User: A histidine, flanked by others on neighbouring strands, marks this site on a bacterial peptidase M23 domain-containing protein. The binder is a 63-residue minibinder.

Target: MSFDIDLSNPFPSGFTGGLGGPNTGDHVPPNWYIQFGMDLGAGGGTQVFAAFDAHVTRYTPDNSAADTAHVYGAQLFMRAPNDMMGGFYTHLTDVSPDMAVGSSISRGDLLGTVLRFDPTAPHLHLALVEIIGGAPNGTYQGVDLYQLFQDTANTDDVTTVTFMQDGTPPVVN

Starting binder: MINDYTPEEKAIYRKILYVLQAMIEATKAAIDPNMDGEIREALETLLEALEEADFEASQPLII

Predicted starting complex, target first:
């Protein structure tokens, strides 16, 4: 029922501060991957590392070179091996040409770098979800670990988080 | 440059997302493991299409 995930910060270095977390600013319903966003500030070119062991479930290639009016970079959805939690990363560039749906990702793997913006402050948008009963038909419940990610930024700390599968918030150990 | 949509445009996209999310939930609720296989496959195909449309419509709102 409950299960543990080892989390590490996507910025073991280069974090410049939180720019807003779940349910603040534009982080509003109805989509979990927007509402539960954590905007983790870091300069353009800062390396972004995977926060947990996962497999890639959706990949949108980086659109920054296309000179569009709506640049959002590369975007990745991932799920833990048990499909009972997941994450959404956006505003990436320099993603491996081998990245694809089905790619196996280990916690701490390099995903890419923070996309350079102007005049918007560069950041990673990372959102986490618990999937109660597992994907795809389970209940998607957004996760608020913003304080944990602010506290562990610029460290190599690994934190075990227990997902309860019963609607109660995850437990940080 | 990440997001240059007006508040009015964002509000329209958010309304679209509420509709798509409702359709996704209804489609999931209609799927029954004991139902006819052809009907189940049609609903699963619809669900995939709805999820794709939902993500595409969400892009103006991702910051």
């Amino acid at each position: 029922m409950s299960f543990d995930i080892d989390l590490s910060n996507p910025f073991p270095s280069g974090f410049t501060g939180g720019l807003g977390g779940p349910n603040t600013g534009d982080h509003v319903p109805p989509n979990w991957y927007i509402q539960f966003g954590m905007d983790l500030g870091a300069g353009g070119g800062t390396q972004v590392f995977a926060a947990f062991d996962a497999h890639v479930t959706r990949y949108t290639p980086d659109n920054s070179a296309a000179d569009t009016a709506h640049v959002y970079g590369a975007q990745l959805f991932m799920r833990a091996p048990n499909d009972m939690m997941g994450g959404f990363y956006t505003h990436l560039t320099d993603v491996s040409p081998d990245m694809a749906v089905g790619s196996s990702i280990s916690r701490g793997d390099l995903l890419g770098t923070v996309l350079r913006f102007d005049p918007t402050a560069p950041h990673l948008h990372l959102a986490l979800v618990e999937i109660i009963g597992g994907a795809p038909n389970g209940t998607y419940q957004g996760v608020d670990l913003y304080q944990l990610f602010q506290d562990t930024a610029n460290t190599d700390d690994v934190t075990t988080v227990t997902f309860m599968q019963d609607g109660t918030p995850p437990v940080v150990n | 440059m990440i997001n240059d949509y007006t508040p009015e445009e964002k509000a329209i996209y958010r309304k679209i997302l509420y509709v798509l999310q409702a359709m996704i939930e209804a489609t999931k609720a209609a799927i029954d493991p004991n139902m006819d296989g052809e009907i189940r496959e049609a609903l699963e195909t619809l669900l995939e299409a709805l999820e794709e449309a939902d993500f595409e419509a969400s892009q103006p709102l991702i910051i």

Where does it sit?

Advisor: Both binder ends lie near target H91, helix 1 runs along the V28–N31 loop, and helix 2 faces Y33, R58, F77 and F88. All structures and binding effects here come from computation, not measurement.

User: Round 1 is L17V/F55D. Binder L17 touches target P30 and N31; F55 rests against target Y33, R58, F77 and F88. Does this weaken or strengthen binding?

Advisor: It greatly weakens predicted binding. V17 reaches only P30, and D55 just grazes R58. Losing the ring from an aromatic patch probably hurts, though the edits aren't separated.

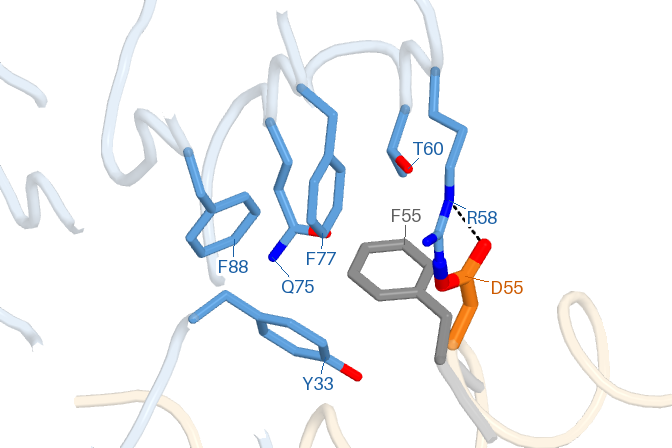
F55D with target Y33, R58, F77 and F88; close-ups show old side chains gray, new ones orange and target residues blue. Here and below, any dashes link polar atoms that lie close in one sampled model; the text follows the consensus of the predictions, so the two can differ.

User: Binder A26, in helix 1, has no steady target contact. Tell me what A26E does to affinity.

Advisor: It leaves predicted affinity about unchanged. Glutamate finds no partner either.

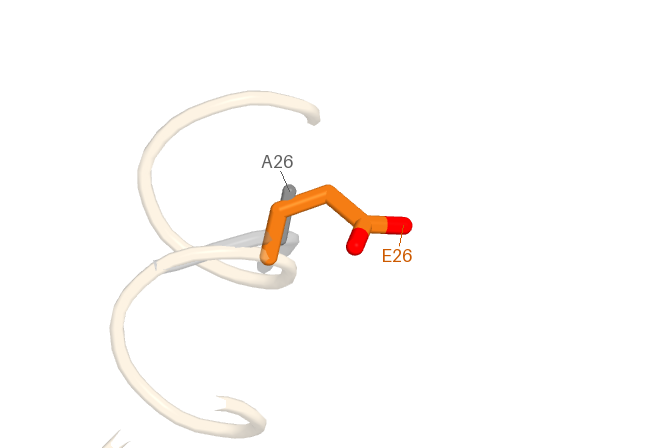
A26E, with no target residue close enough to draw.

User: Binder L47, in helix 2, brushes target N137. Is binding lower or higher after L47E?

Advisor: Far lower in the prediction, which cannot place the binder reliably. That faint contact doesn't explain it; the charge may disrupt packing between the binder's helices.

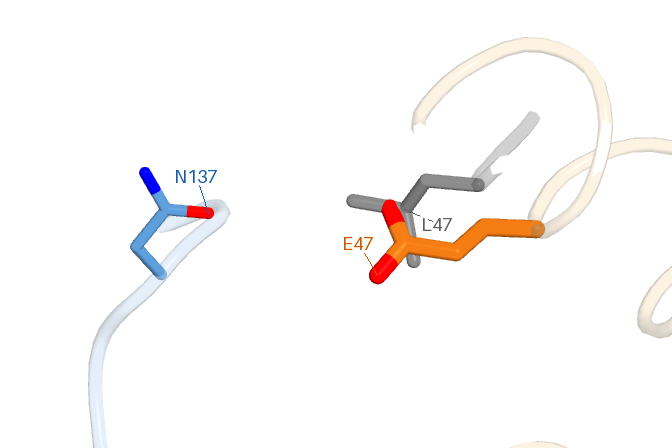
L47E, laid onto the earlier pose, with target N137.

User: Binder K10 forms a salt bridge with target D26. Terminal I63 touches D26, its backbone hydrogen-bonding to target H91, H123 and H125. What is expected of K10E/I63V?

Advisor: Diminished binding is expected. E10 loses the bridge, V63 loses H125, and binder D4 releases target H70. An acid near D26 may be unwelcome, but either edit could be responsible.

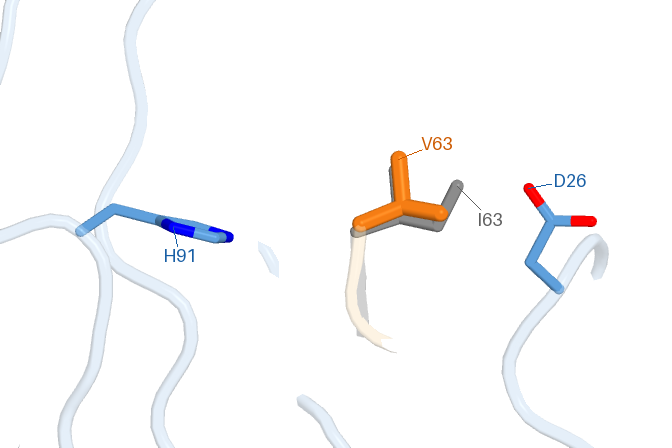
I63V with target D26 and H91.

User: F55E alone replaces the binder's ring against target Y33, R58, F77 and F88. Should it bind worse than the running best?

Advisor: Yes, it is predicted to. E55 forms a salt bridge with R58 but leaves the aromatic residues. Charge pairing apparently cannot replace that nonpolar contact.

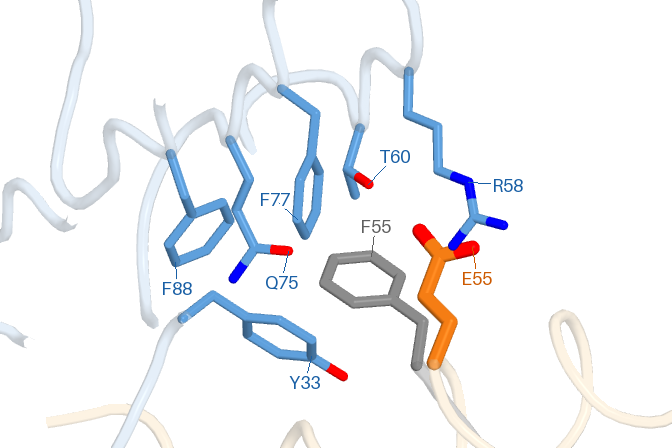
F55E with target Y33, R58, F77 and F88.

User: Binder D4, in the opening loop, hydrogen-bonds to target H70. Does D4Y weaken or strengthen binding?

Advisor: Neither; predicted binding is steady. Y4 leans on target A69 instead, and binder R14 gains a hydrogen bond to target P29's backbone, perhaps offsetting the loss.

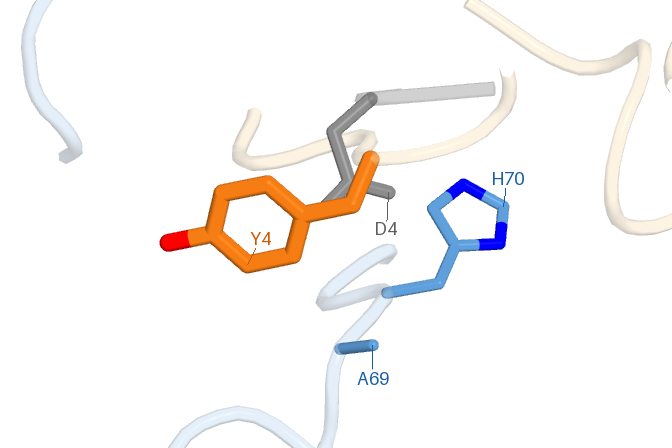
D4Y with target A69 and H70.

User: Tell me what I63S does to affinity, given binder I63's contacts with target D26, H91, H123 and H125.

Advisor: It raises predicted affinity and becomes the running best. S63 retains all but H125. Binder M1 settles against target V71, Y72 and H91, while I2 leaves H91 and F117. A small polar side chain may suit this polar spot.

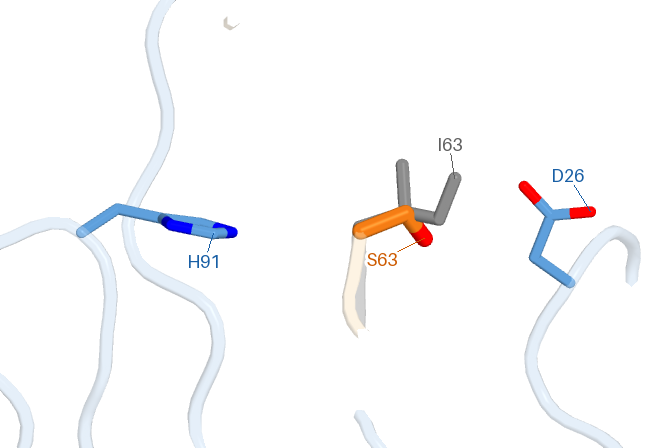
I63S with target D26 and H91.

User: In this design, binder E52 only skims target R58. Is binding lower or higher after E52L?

Advisor: Essentially the same, as modelled. Leucine also skims R58, suggesting the charge contributes little.

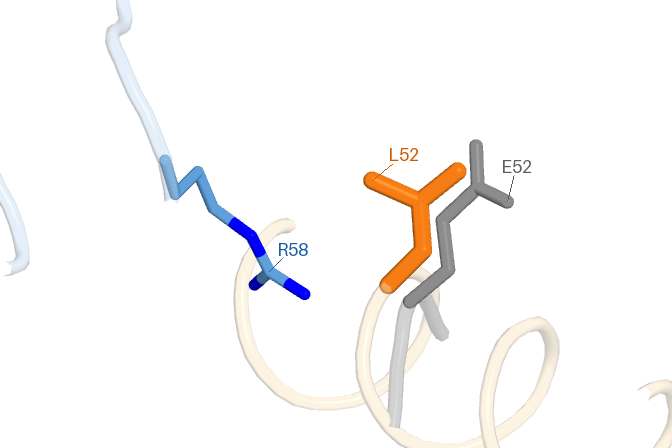
E52L with target R58.

User: Binder F55 covers the target's aromatic patch and R58; S63 meets target D26, H91 and H123. What is expected of F55R/S63E?

Advisor: Binding is expected to diminish. R55 keeps R58 and F77 but loses Y33 and F88. Both edits bring like charges together, R55 by R58 and E63 by D26, so either could repel.

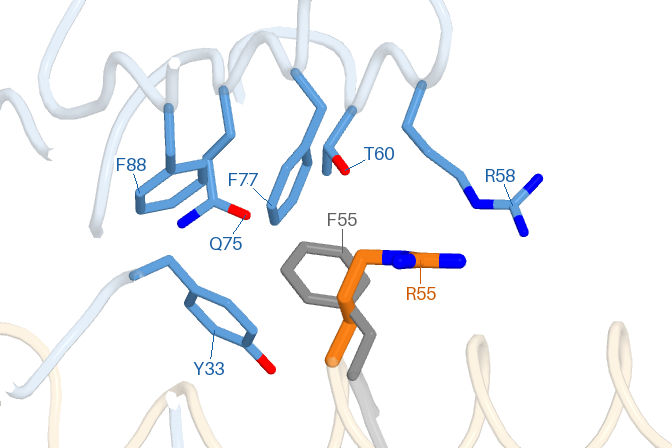
F55R with target Y33, R58, F77 and F88.

User: Binder R14, in helix 1, touches target V28 and hydrogen-bonds to P29's backbone. Should R14F bind worse than the running best?

Advisor: Yes, far worse by prediction. F14 keeps V28 but cannot donate the hydrogen bond, and binder M1 loses its packing. This loop seems to prefer a long, flexible, polar neighbour.

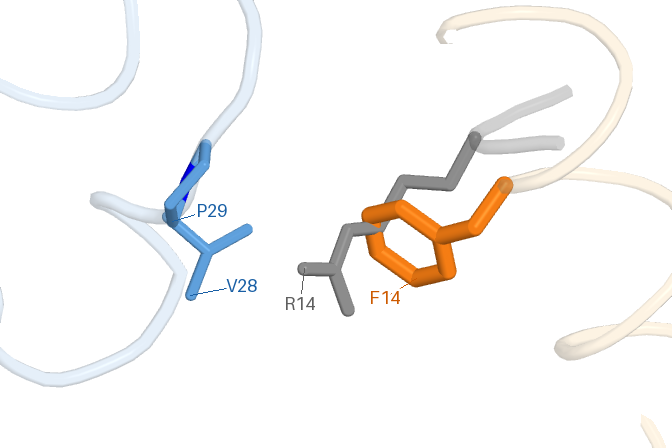
R14F with target V28 and P29.

User: Binder I2 pairs backbones with target V71; K28 touches target N137 and hydrogen-bonds to G138's backbone. Does I2M/K28Q weaken or strengthen binding?

Advisor: It weakens modelled binding. M2 merely brushes target T120, and Q28 bonds to target P136's backbone instead. Either shift could be the cost.

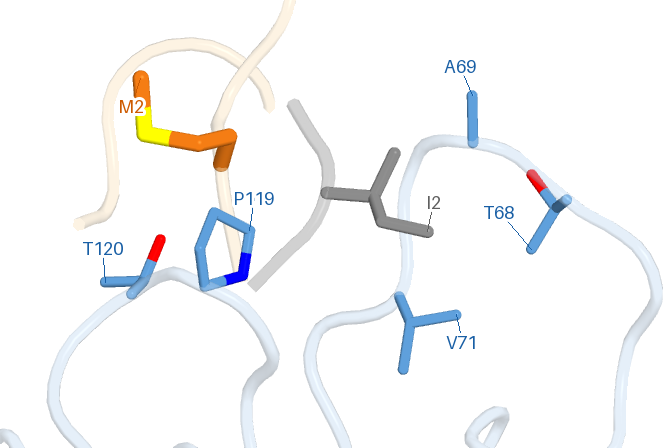
I2M with target A69, V71 and T120.

User: Binder D4 now lies against target A69, backbones hydrogen-bonded, and L17 touches target P30 and N31. Tell me what D4L/L17A does to affinity.

Advisor: It raises predicted affinity, giving a new running best. L4 keeps the A69 contacts and A17 keeps P30. Binder E44, L47 and E51 engage target P136, N137 and Y140 respectively. The binder may seat better, though neither edit can be credited alone.

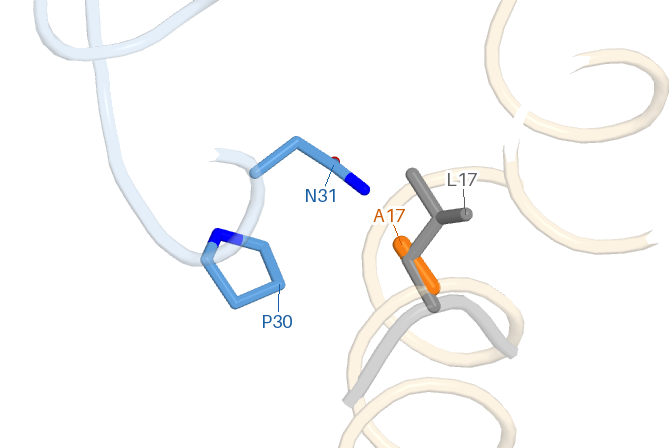
L17A with target P30 and N31.

User: Binder I2 rests on target V71, backbones paired, and Y18 covers target P29 and P30. Is binding lower or higher after I2P/Y18R?

Advisor: Neither; the prediction hardly moves. P2 loses V71 and R18 keeps only P30. Binder R14 trades its P29 bond for a salt bridge with target D26, possibly compensating.

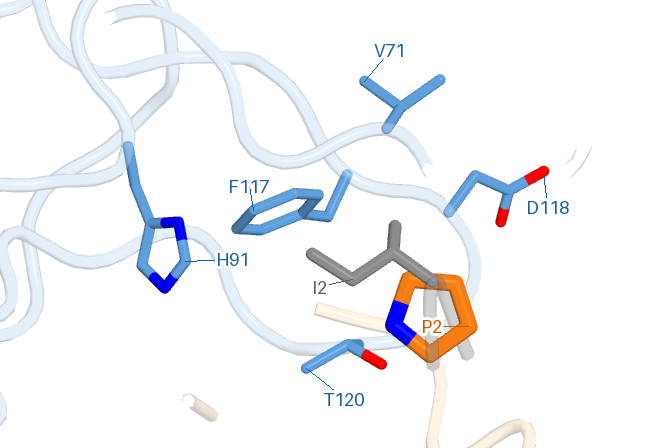
I2P with target V71, F117 and T120.

User: Binder D54, in helix 2, hydrogen-bonds to target N31 and Y33; S63's backbone bonds to target H91 and H123. What is expected of D54P/S63A?

Advisor: Sharply diminished binding is expected. P54 scarcely reaches Y33, and A63 loses H123. Proline removes aspartate's hydrogen bonds and probably distorts the helix, though A63 may contribute.

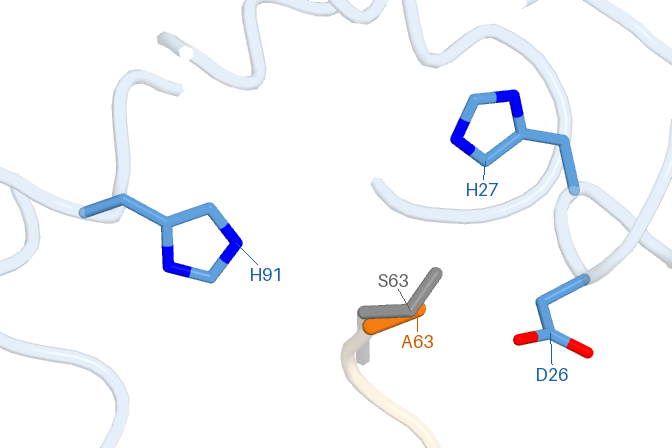
S63A with target D26, H27 and H91.

User: Binder E44 touches target P136, and E52 grazes target R58. Should E44P/E52S bind worse than the running best?

Advisor: No, about the same is predicted. P44 loses its contact, S52 still grazes R58, and binder N3 gains a hydrogen bond to target H70. Both acids look dispensable.

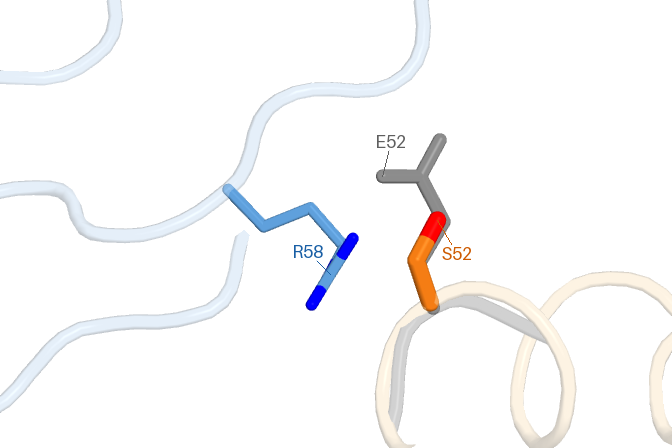
E52S with target R58.

User: Binder Y5 leans on target H70, and F55 on the aromatic patch and R58. Does Y5F/F55E weaken or strengthen binding?

Advisor: It weakens predicted binding. F5 adds target A69. E55 bridges to R58 and touches Y33 and F77, but misses F88. Since F55E also lost ground alone, it is the likelier cause.

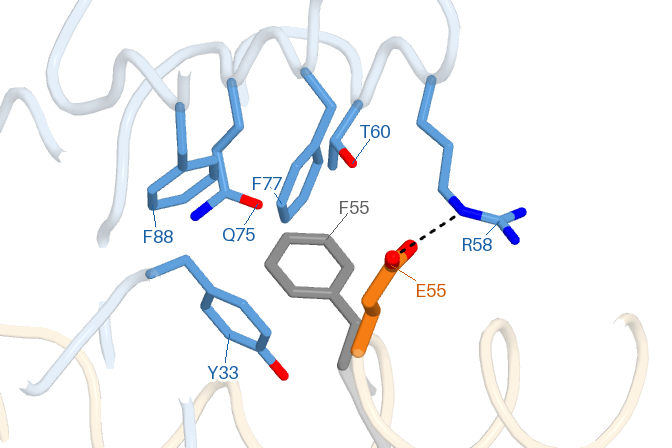
F55E with target Y33, R58, F77 and F88.

User: Binder Y18 covers target P29 and P30, while P60, ending helix 2, brushes target H70. Tell me what Y18F/P60Y does to affinity.

Advisor: It lowers predicted affinity greatly. Both new residues keep the old contacts, which therefore explain little. Binder I2 loses target V71, but I2P/Y18R tolerated that. Replacing proline might reshape the binder's tail.

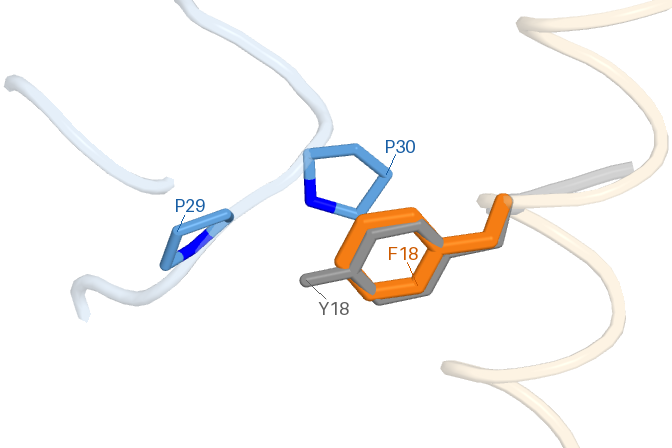
Y18F with target P29 and P30.

User: Is binding lower or higher after D54Y alone, replacing the binder aspartate bonded to target N31 and Y33?

Advisor: Lower, as computed. Y54 rests against N31 without those hydrogen bonds, and helix 2 loses target P136, N137 and Y140. A compact hydrogen-bond acceptor seems to fit better.

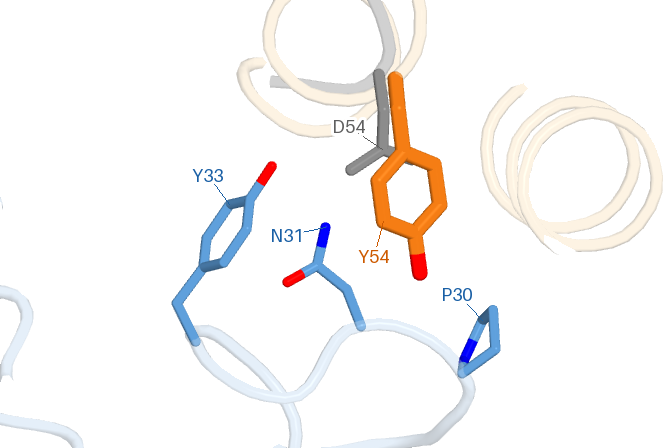
D54Y with target P30, N31 and Y33.

User: Neither binder M1 nor I39, in helix 2, has a steady target contact now. What is expected of M1P/I39R?

Advisor: Enhanced binding is expected, and both edits are kept. P1 nestles against target H91, F117 and H123, while R39 remains away from the target. The rigid ring may steady the terminus, though an indirect effect of R39 is possible.

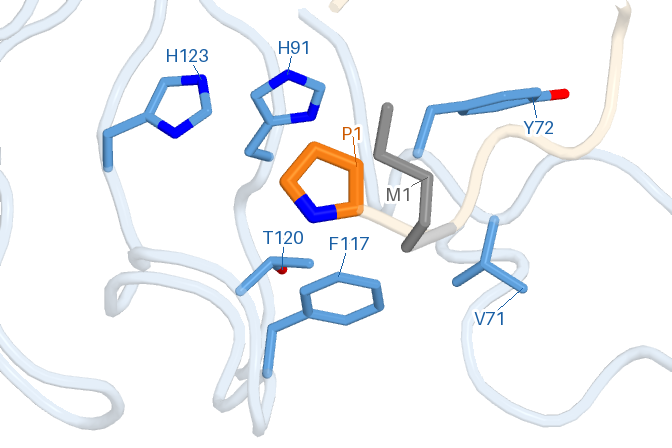
M1P, with the old binder laid onto the new pose, beside target H91, F117 and H123.

User: Which design is best overall?

Advisor: The one carrying M1P/D4L/L17A/I39R/I63S. It has a confidently modelled interface and is predicted to bind far better than the start.

Its sequence: PINLYTPEEKAIYRKIAYVLQAMIEATKAAIDPNMDGERREALETLLEALEEADFEASQPLIS

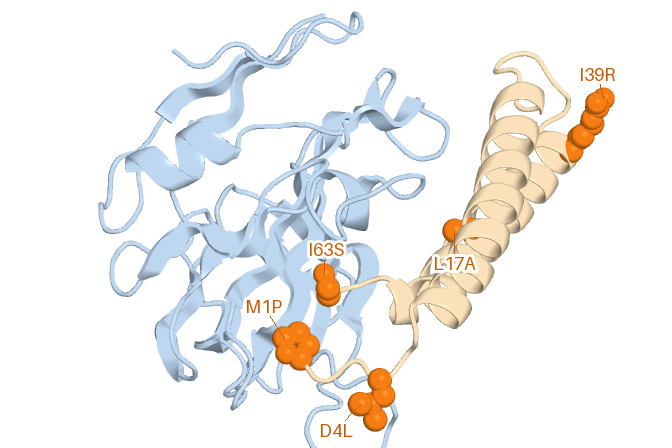
The final complex, target pale blue and binder pale orange, with side chains differing from the start as orange spheres.

User: What does this target want from a binder?

Advisor: The predictions favor phenylalanine at binder position 55 against target Y33, F77 and F88, aspartate at 54 for target N31 and Y33, and arginine at 14 along the target's V28–P29 loop. Binder position 47 does better with leucine than glutamate, and 63 with a small, polar serine by the histidines. Proline at 1, leucine at 4, alanine at 17 and arginine at 39 are favored too, but only as parts of paired edits.

Binder positions 26, 44 and 52 tolerate the changes tried. The predictions argue against charge at 55 and aromatic rings at 14 or 54. Less certainly, because those edits came in pairs, they discourage acids near target D26, proline at binder position 54 and replacing binder P60.